Researcher: The target is a CopG family transcriptional regulator from Thermodesulfobacteriota: MASFYGVIHKTEDSDYGLSFPDLPGCITAGSSLEELEVMAKEALTLHLEGMAEDCETIPEPSNYKTIARKHEHDFDFFGITLITIATVQKRTRVNISLAEQDLILIDTAATKLGIDRSAFLVMAGKKIALEKSITHY

The starting design is a 93-residue minibinder: DKSLKKIIKLAKKHPSSKRHTVVLKYKKKPYRIHLYNPRYKDDDDPKFKFMHIESGGEEFFFSADPDEFINPDDSDPDYAKKLIEIALEKALQ

Where do they meet?

Modeller: The binder's first strand pairs with the target backbone at G25 and I27, beside a target helix bearing L46, H47 and D54. The binder's first helix covers the target's sheet. All structures and binding changes here are computational predictions, not observations.

Researcher: The first step makes the binder replacements K6M/L88I. What happens?

Modeller: K6 hydrogen-bonds to target S14 and pairs with D76; L88 has no lasting contact. The variant scores level with the start, which remains the incumbent, the design to beat. M6 trades those polar links for packing against target H9, perhaps an even exchange.

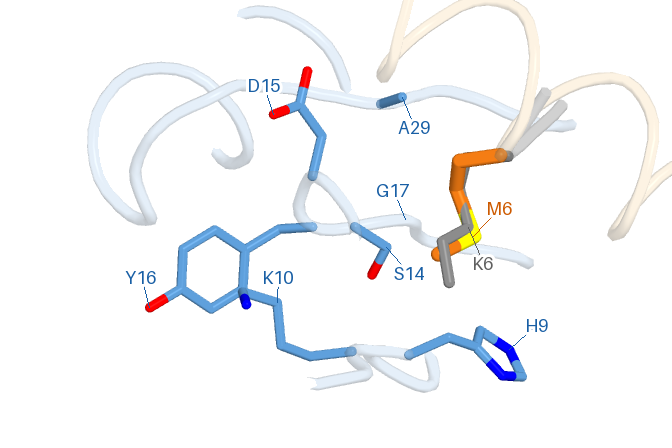
K6M near target H9, S14 and G17, with the old side chain gray, the new orange and target residues blue. Dashes in these pictures mark polar contacts in a single prediction; the description keeps to bonds found in a majority of the models.

Researcher: And S3Q/R19K?

Modeller: S3 hydrogen-bonds to target D15, while R19 forms salt bridges with target D54 and E56. This pair scores far below the incumbent. No reliable pose emerges, so contacts cannot explain the drop.

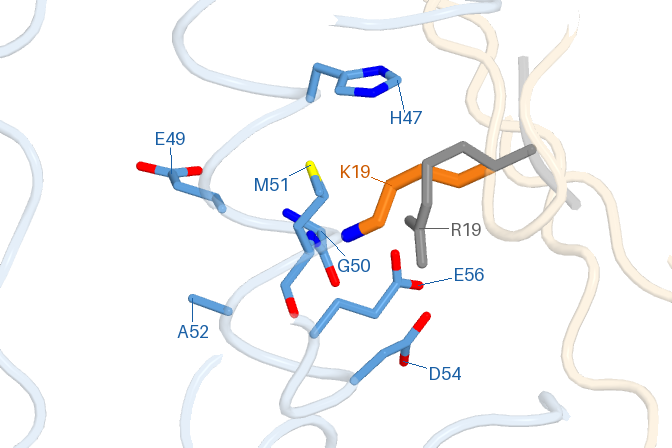
R19K overlaid on the earlier pose, near target H47, D54 and E56.

Researcher: What about L10K/R32L?

Modeller: L10 nestles among target H9, G17, L18 and I27; R32 pairs with target E42. The variant underperforms badly in silico. Its placement is uncertain, but burying a charge and removing a salt bridge could both hurt.

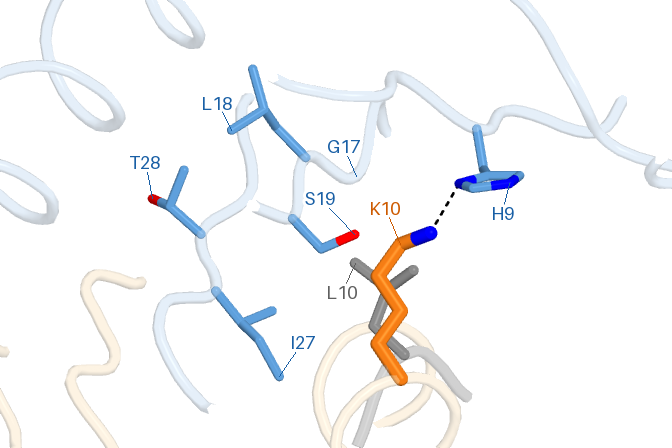
L10K among target H9, G17, L18 and I27.

Researcher: How does K9R/H20F fare?

Modeller: K9 has no regular partner, and H20 rests on target G25. It outperforms the start in silico and becomes the incumbent. F20 also reaches target I27, while R9 grazes target F75 and D76. Extra hydrophobic cover may help, though neither replacement is isolated.

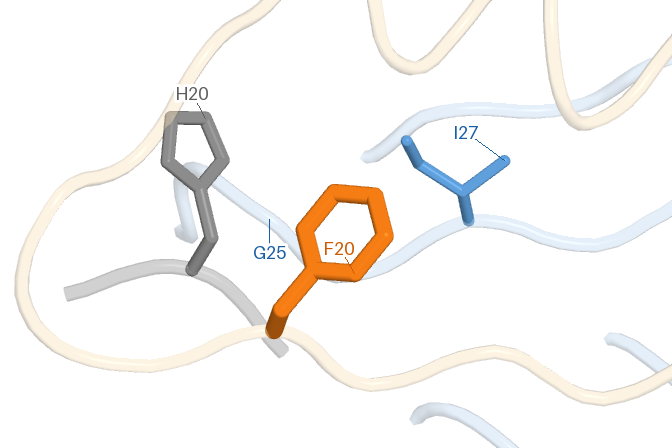
H20F beside target G25 and I27.

Researcher: And H14Q/V22L?

Modeller: Loop residue H14 skims target S19, G25 and H71; V22 brushes target I27. The result is about even, so the incumbent stays. Q14 hydrogen-bonds to the target's G25 backbone and both new residues meet I27, without evident benefit.

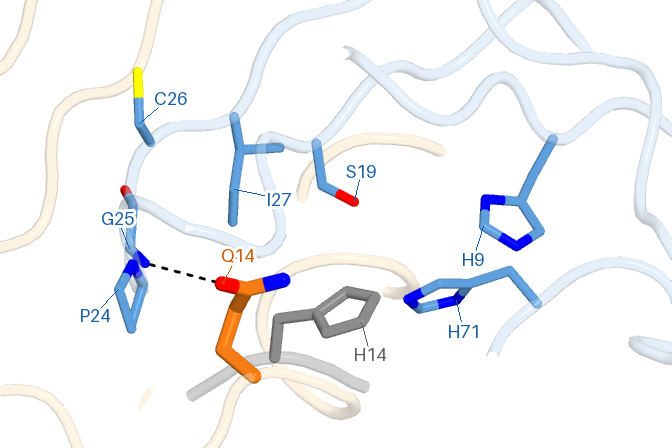
H14Q near target S19, G25 and I27.

Researcher: What does I7V/S63F do?

Modeller: I7, in the first helix, lies against target I27, T28 and A29; S63, on the fourth strand, lacks a stable contact. The pair scores above the incumbent and is kept. V7 gives up target A29, while F63 meets target K127 and its neighbours gain contacts nearby. That second patch may explain the gain, though V7 could contribute.

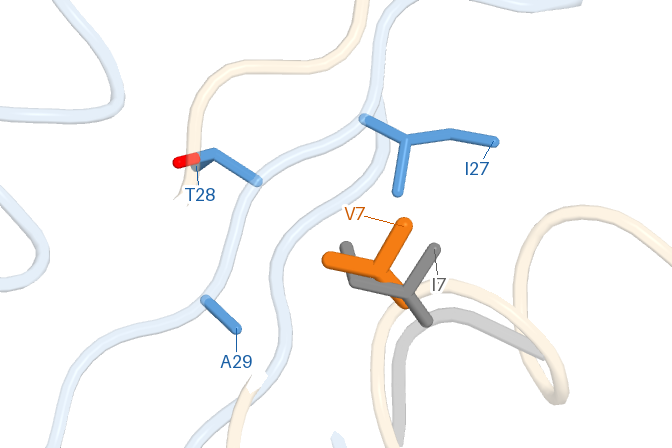
I7V against target I27, T28 and A29.

Researcher: And L10F/R32E?

Modeller: L10 sits on the target's sheet, and R32 now only skims target E42 and L46. The variant scores far below the incumbent. F10 adds target S19, but E32 puts a negative charge beside target E42. Repulsion is plausible, as is crowding by the ring.

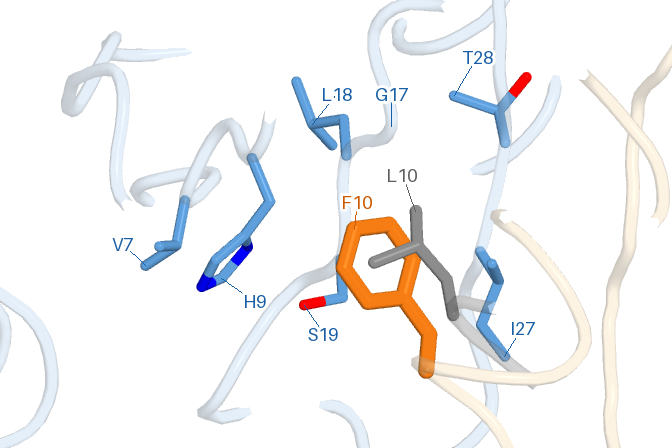
L10F among target H9, L18, S19 and I27.

Researcher: What about R19K/F20M?

Modeller: Besides its salt bridges, R19 lies along target H47, G50 and M51; F20 covers target G25. In silico, this underperforms heavily. M20 retains its contact and K19 the bridges, but arginine's packing disappears, suggesting that charge alone is insufficient.

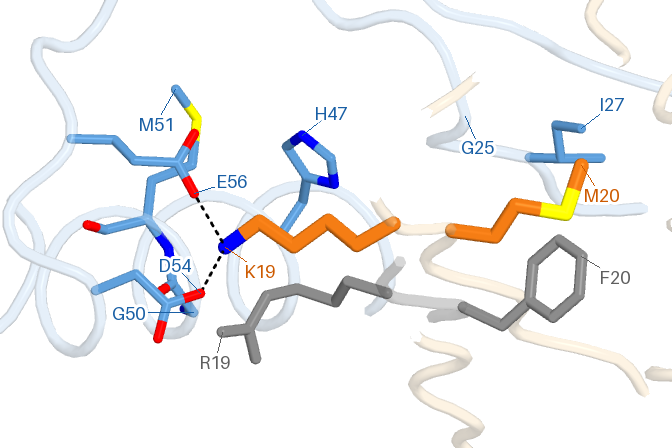
R19K/F20M near target G25, H47, M51, D54 and E56.

Researcher: And T21G/V22L?

Modeller: T21 pairs with the target backbone, touches target C26, A43 and L46, and hydrogen-bonds to H47; V22 grazes target I27. The step scores far below the incumbent. G21 keeps only the backbone pairing, while L22 leans on target I27. Since V22L was tolerated earlier, the missing threonine side chain is the likelier cause.

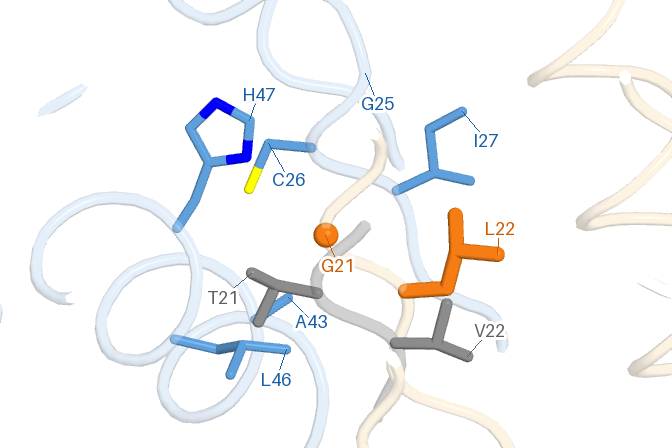
T21G/V22L beside target C26, I27, L46 and H47.

Researcher: How does F50Y/P77A do?

Modeller: Loop residue F50 touches target M123; P77, in the second helix, has no persistent partner. This outperforms the incumbent in silico and succeeds it. Neither new residue holds a target contact, though binder Y36 and K47 now engage target D54. Any effect seems indirect, and the cause is unclear.

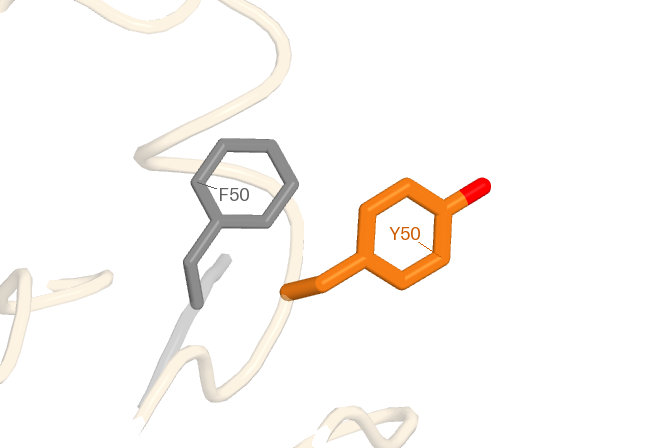
F50Y with the old binder overlaid on the new pose and no target residue close enough to draw.

Researcher: And H14Q/T21G?

Modeller: H14 now lacks a steady partner, while T21 contacts target L46 and H47. The pair scores below the incumbent. Q14 again bonds to the target's G25 backbone, apparently without making up for the side-chain contacts glycine loses.

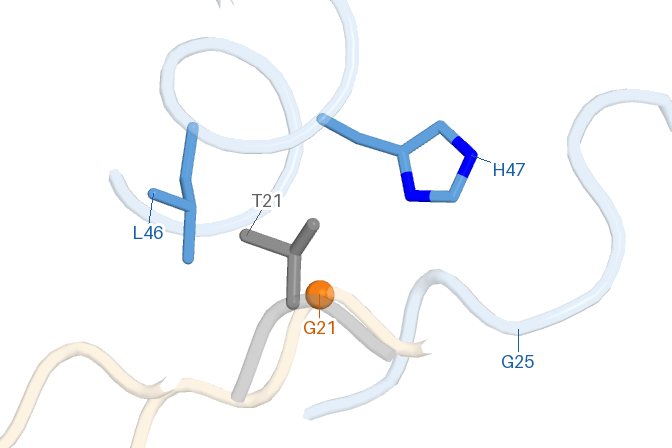
T21G in an overlay near target G25, L46 and H47.

Researcher: What about T21G/Y36K?

Modeller: T21 has those same contacts, and Y36, on the second strand, hydrogen-bonds to target D54. The variant underperforms in silico. K36 forms a salt bridge there instead, but G21 again abandons target L46 and H47, probably the greater effect.

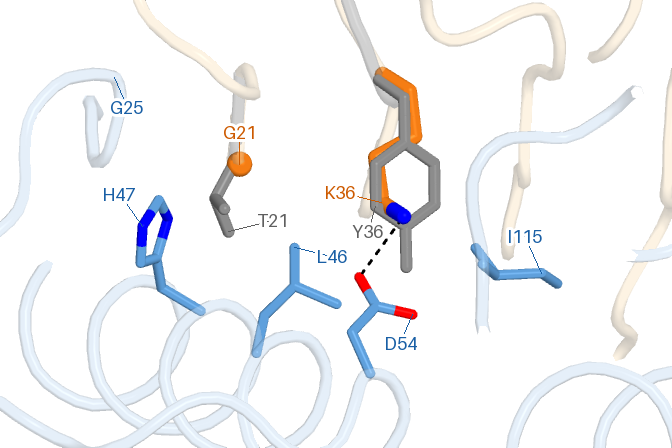
T21G/Y36K in an overlay near target L46, H47 and D54.

Researcher: And S17A/V22L?

Modeller: Loop residue S17 rests on target P24; V22 just reaches target I27. It is roughly a tie, leaving the incumbent in place. A17 preserves its contact and L22 packs more fully, so both positions seem to tolerate modest changes.

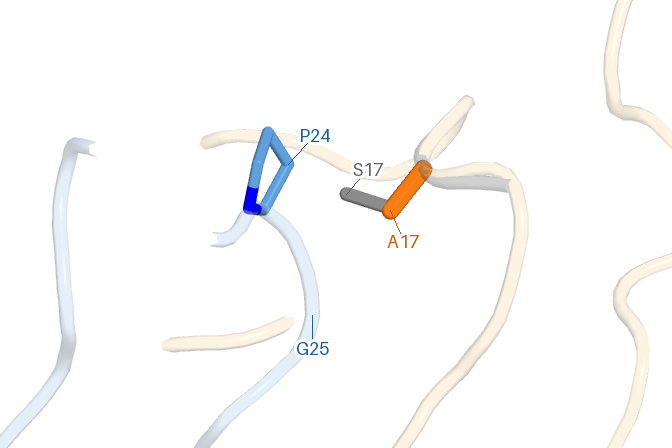
S17A in an overlay beside target P24 and G25.

Researcher: What comes of R19Y/T21D?

Modeller: R19 bridges target D54 and E56 and touches M51; T21 bonds to target H47. Together the replacements score far below the incumbent. Y19 offers hydrogen bonds in place of salt bridges, and D21 keeps threonine's partners. Removing a positive charge and adding a negative one near an acidic patch is probably costly.

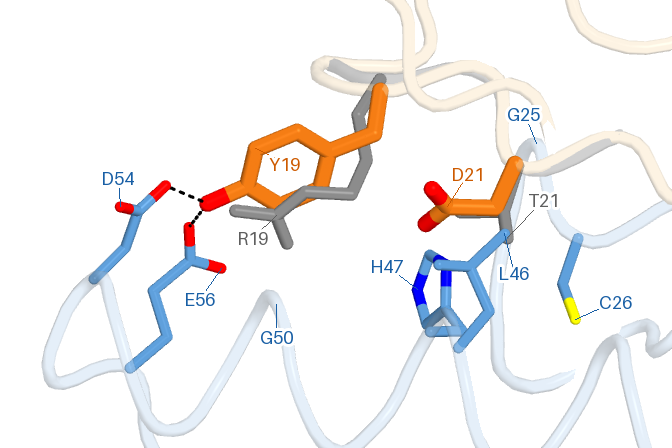
R19Y/T21D near target L46, H47, D54 and E56.

Researcher: And T21N/K25V?

Modeller: T21 sits against target L46 and H47; further along the strand, K25 pairs with target E35. This underperforms the incumbent in silico. N21 retains the contacts, but V25 merely brushes target E35 and M39. The lost salt bridge or a poorer asparagine fit could be responsible.

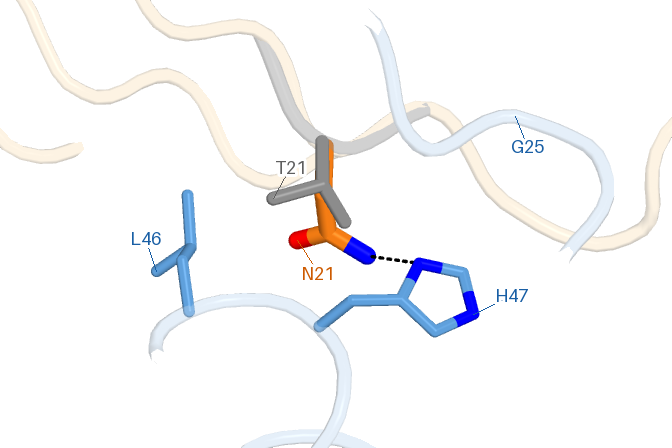
T21N in an overlay near target G25, L46 and H47.

Researcher: How about A11L/T21S?

Modeller: Helix residue A11 grazes target I27, and T21 meets target L46 and H47. The variant scores below the incumbent. L11 packs against target I27 and S21 keeps threonine's partners, so the contacts offer little explanation. Threonine's branching may suit the strand better, or leucine may crowd the site.

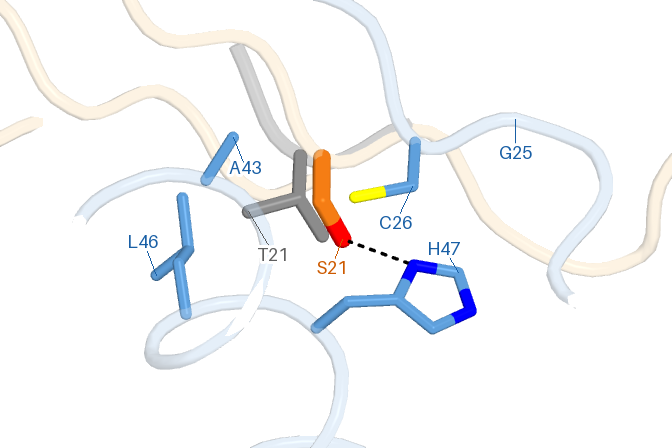
T21S in an overlay near target C26, L46 and H47.

Researcher: And A11G/V23G?

Modeller: A11 lightly touches target I27, while V23 fits against target M39, E42 and A43. In silico the pair underperforms by a wide margin. G11 still skims its partner, and G23 pairs with the target backbone but loses the side-chain packing. Glycines may also loosen both helix and strand.

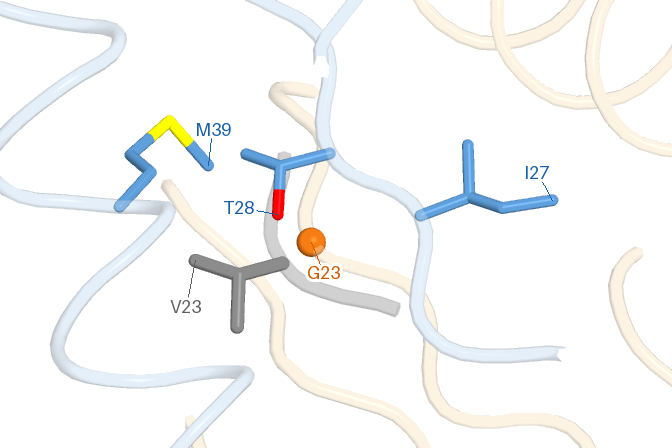
V23G in an overlay near target I27, T28 and M39.

Researcher: What about R19V/H34Y?

Modeller: R19 spans target H47, M51, D54 and E56; H34, on the second strand, brushes target G50. This scores below the incumbent. Y34 gains packing on target L46 and G50 and a hydrogen bond to D54, perhaps partly offsetting the salt bridges that V19 cannot make.

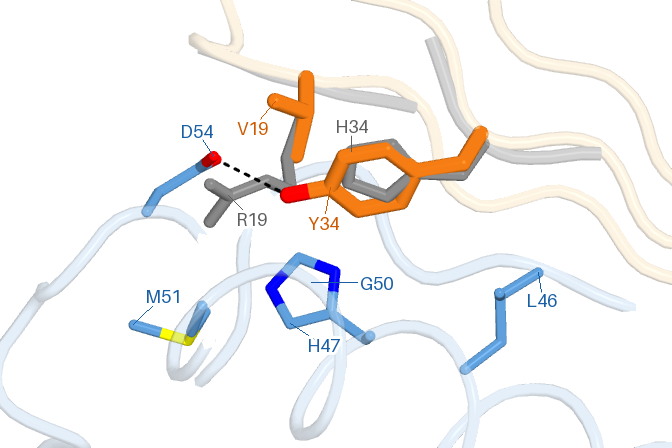
R19V/H34Y in an overlay near target L46, H47, G50 and D54.

Researcher: Which design is best overall?

Modeller: The one carrying K9R/H20F, I7V/S63F and F50Y/P77A. It scores far above the start, with a confidently predicted interface: DKSLKKVIRLAKKHPSSKRFTVVLKYKKKPYRIHLYNPRYKDDDDPKFKYMHIESGGEEFFFFADPDEFINPDDSDADYAKKLIEIALEKALQ

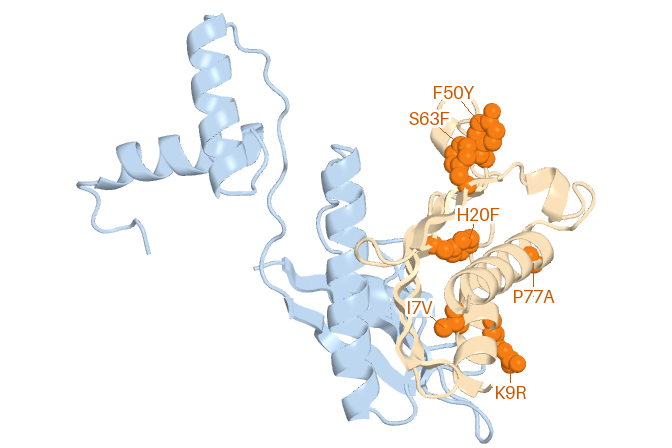
The final complex, target pale blue and binder pale orange, with side chains that differ from the start as orange spheres.

Researcher: What does this target want from a binder?

Modeller: The predictions favor a strand paired with target G25 and I27, with side chains that grip the adjacent target helix. On the binder, that means arginine at 19 for both packing and salt bridges to target D54 and E56, threonine at 21 for target L46 and H47, and a compact hydrophobe such as valine at 23. They also favor leucine at 10 over the target's sheet, and positive residues at 25 and 32 facing target E35 and E42.

Aromatics at binder positions 20 and 63 accompany gains in predicted binding, although replacements come in pairs, so individual credit is uncertain. The predictions disfavor glycine in the pairing strand, acidic residues near the target's acidic helix, and even lysine in place of R19. Extra peripheral contacts do not appear to compensate for losing the central ones.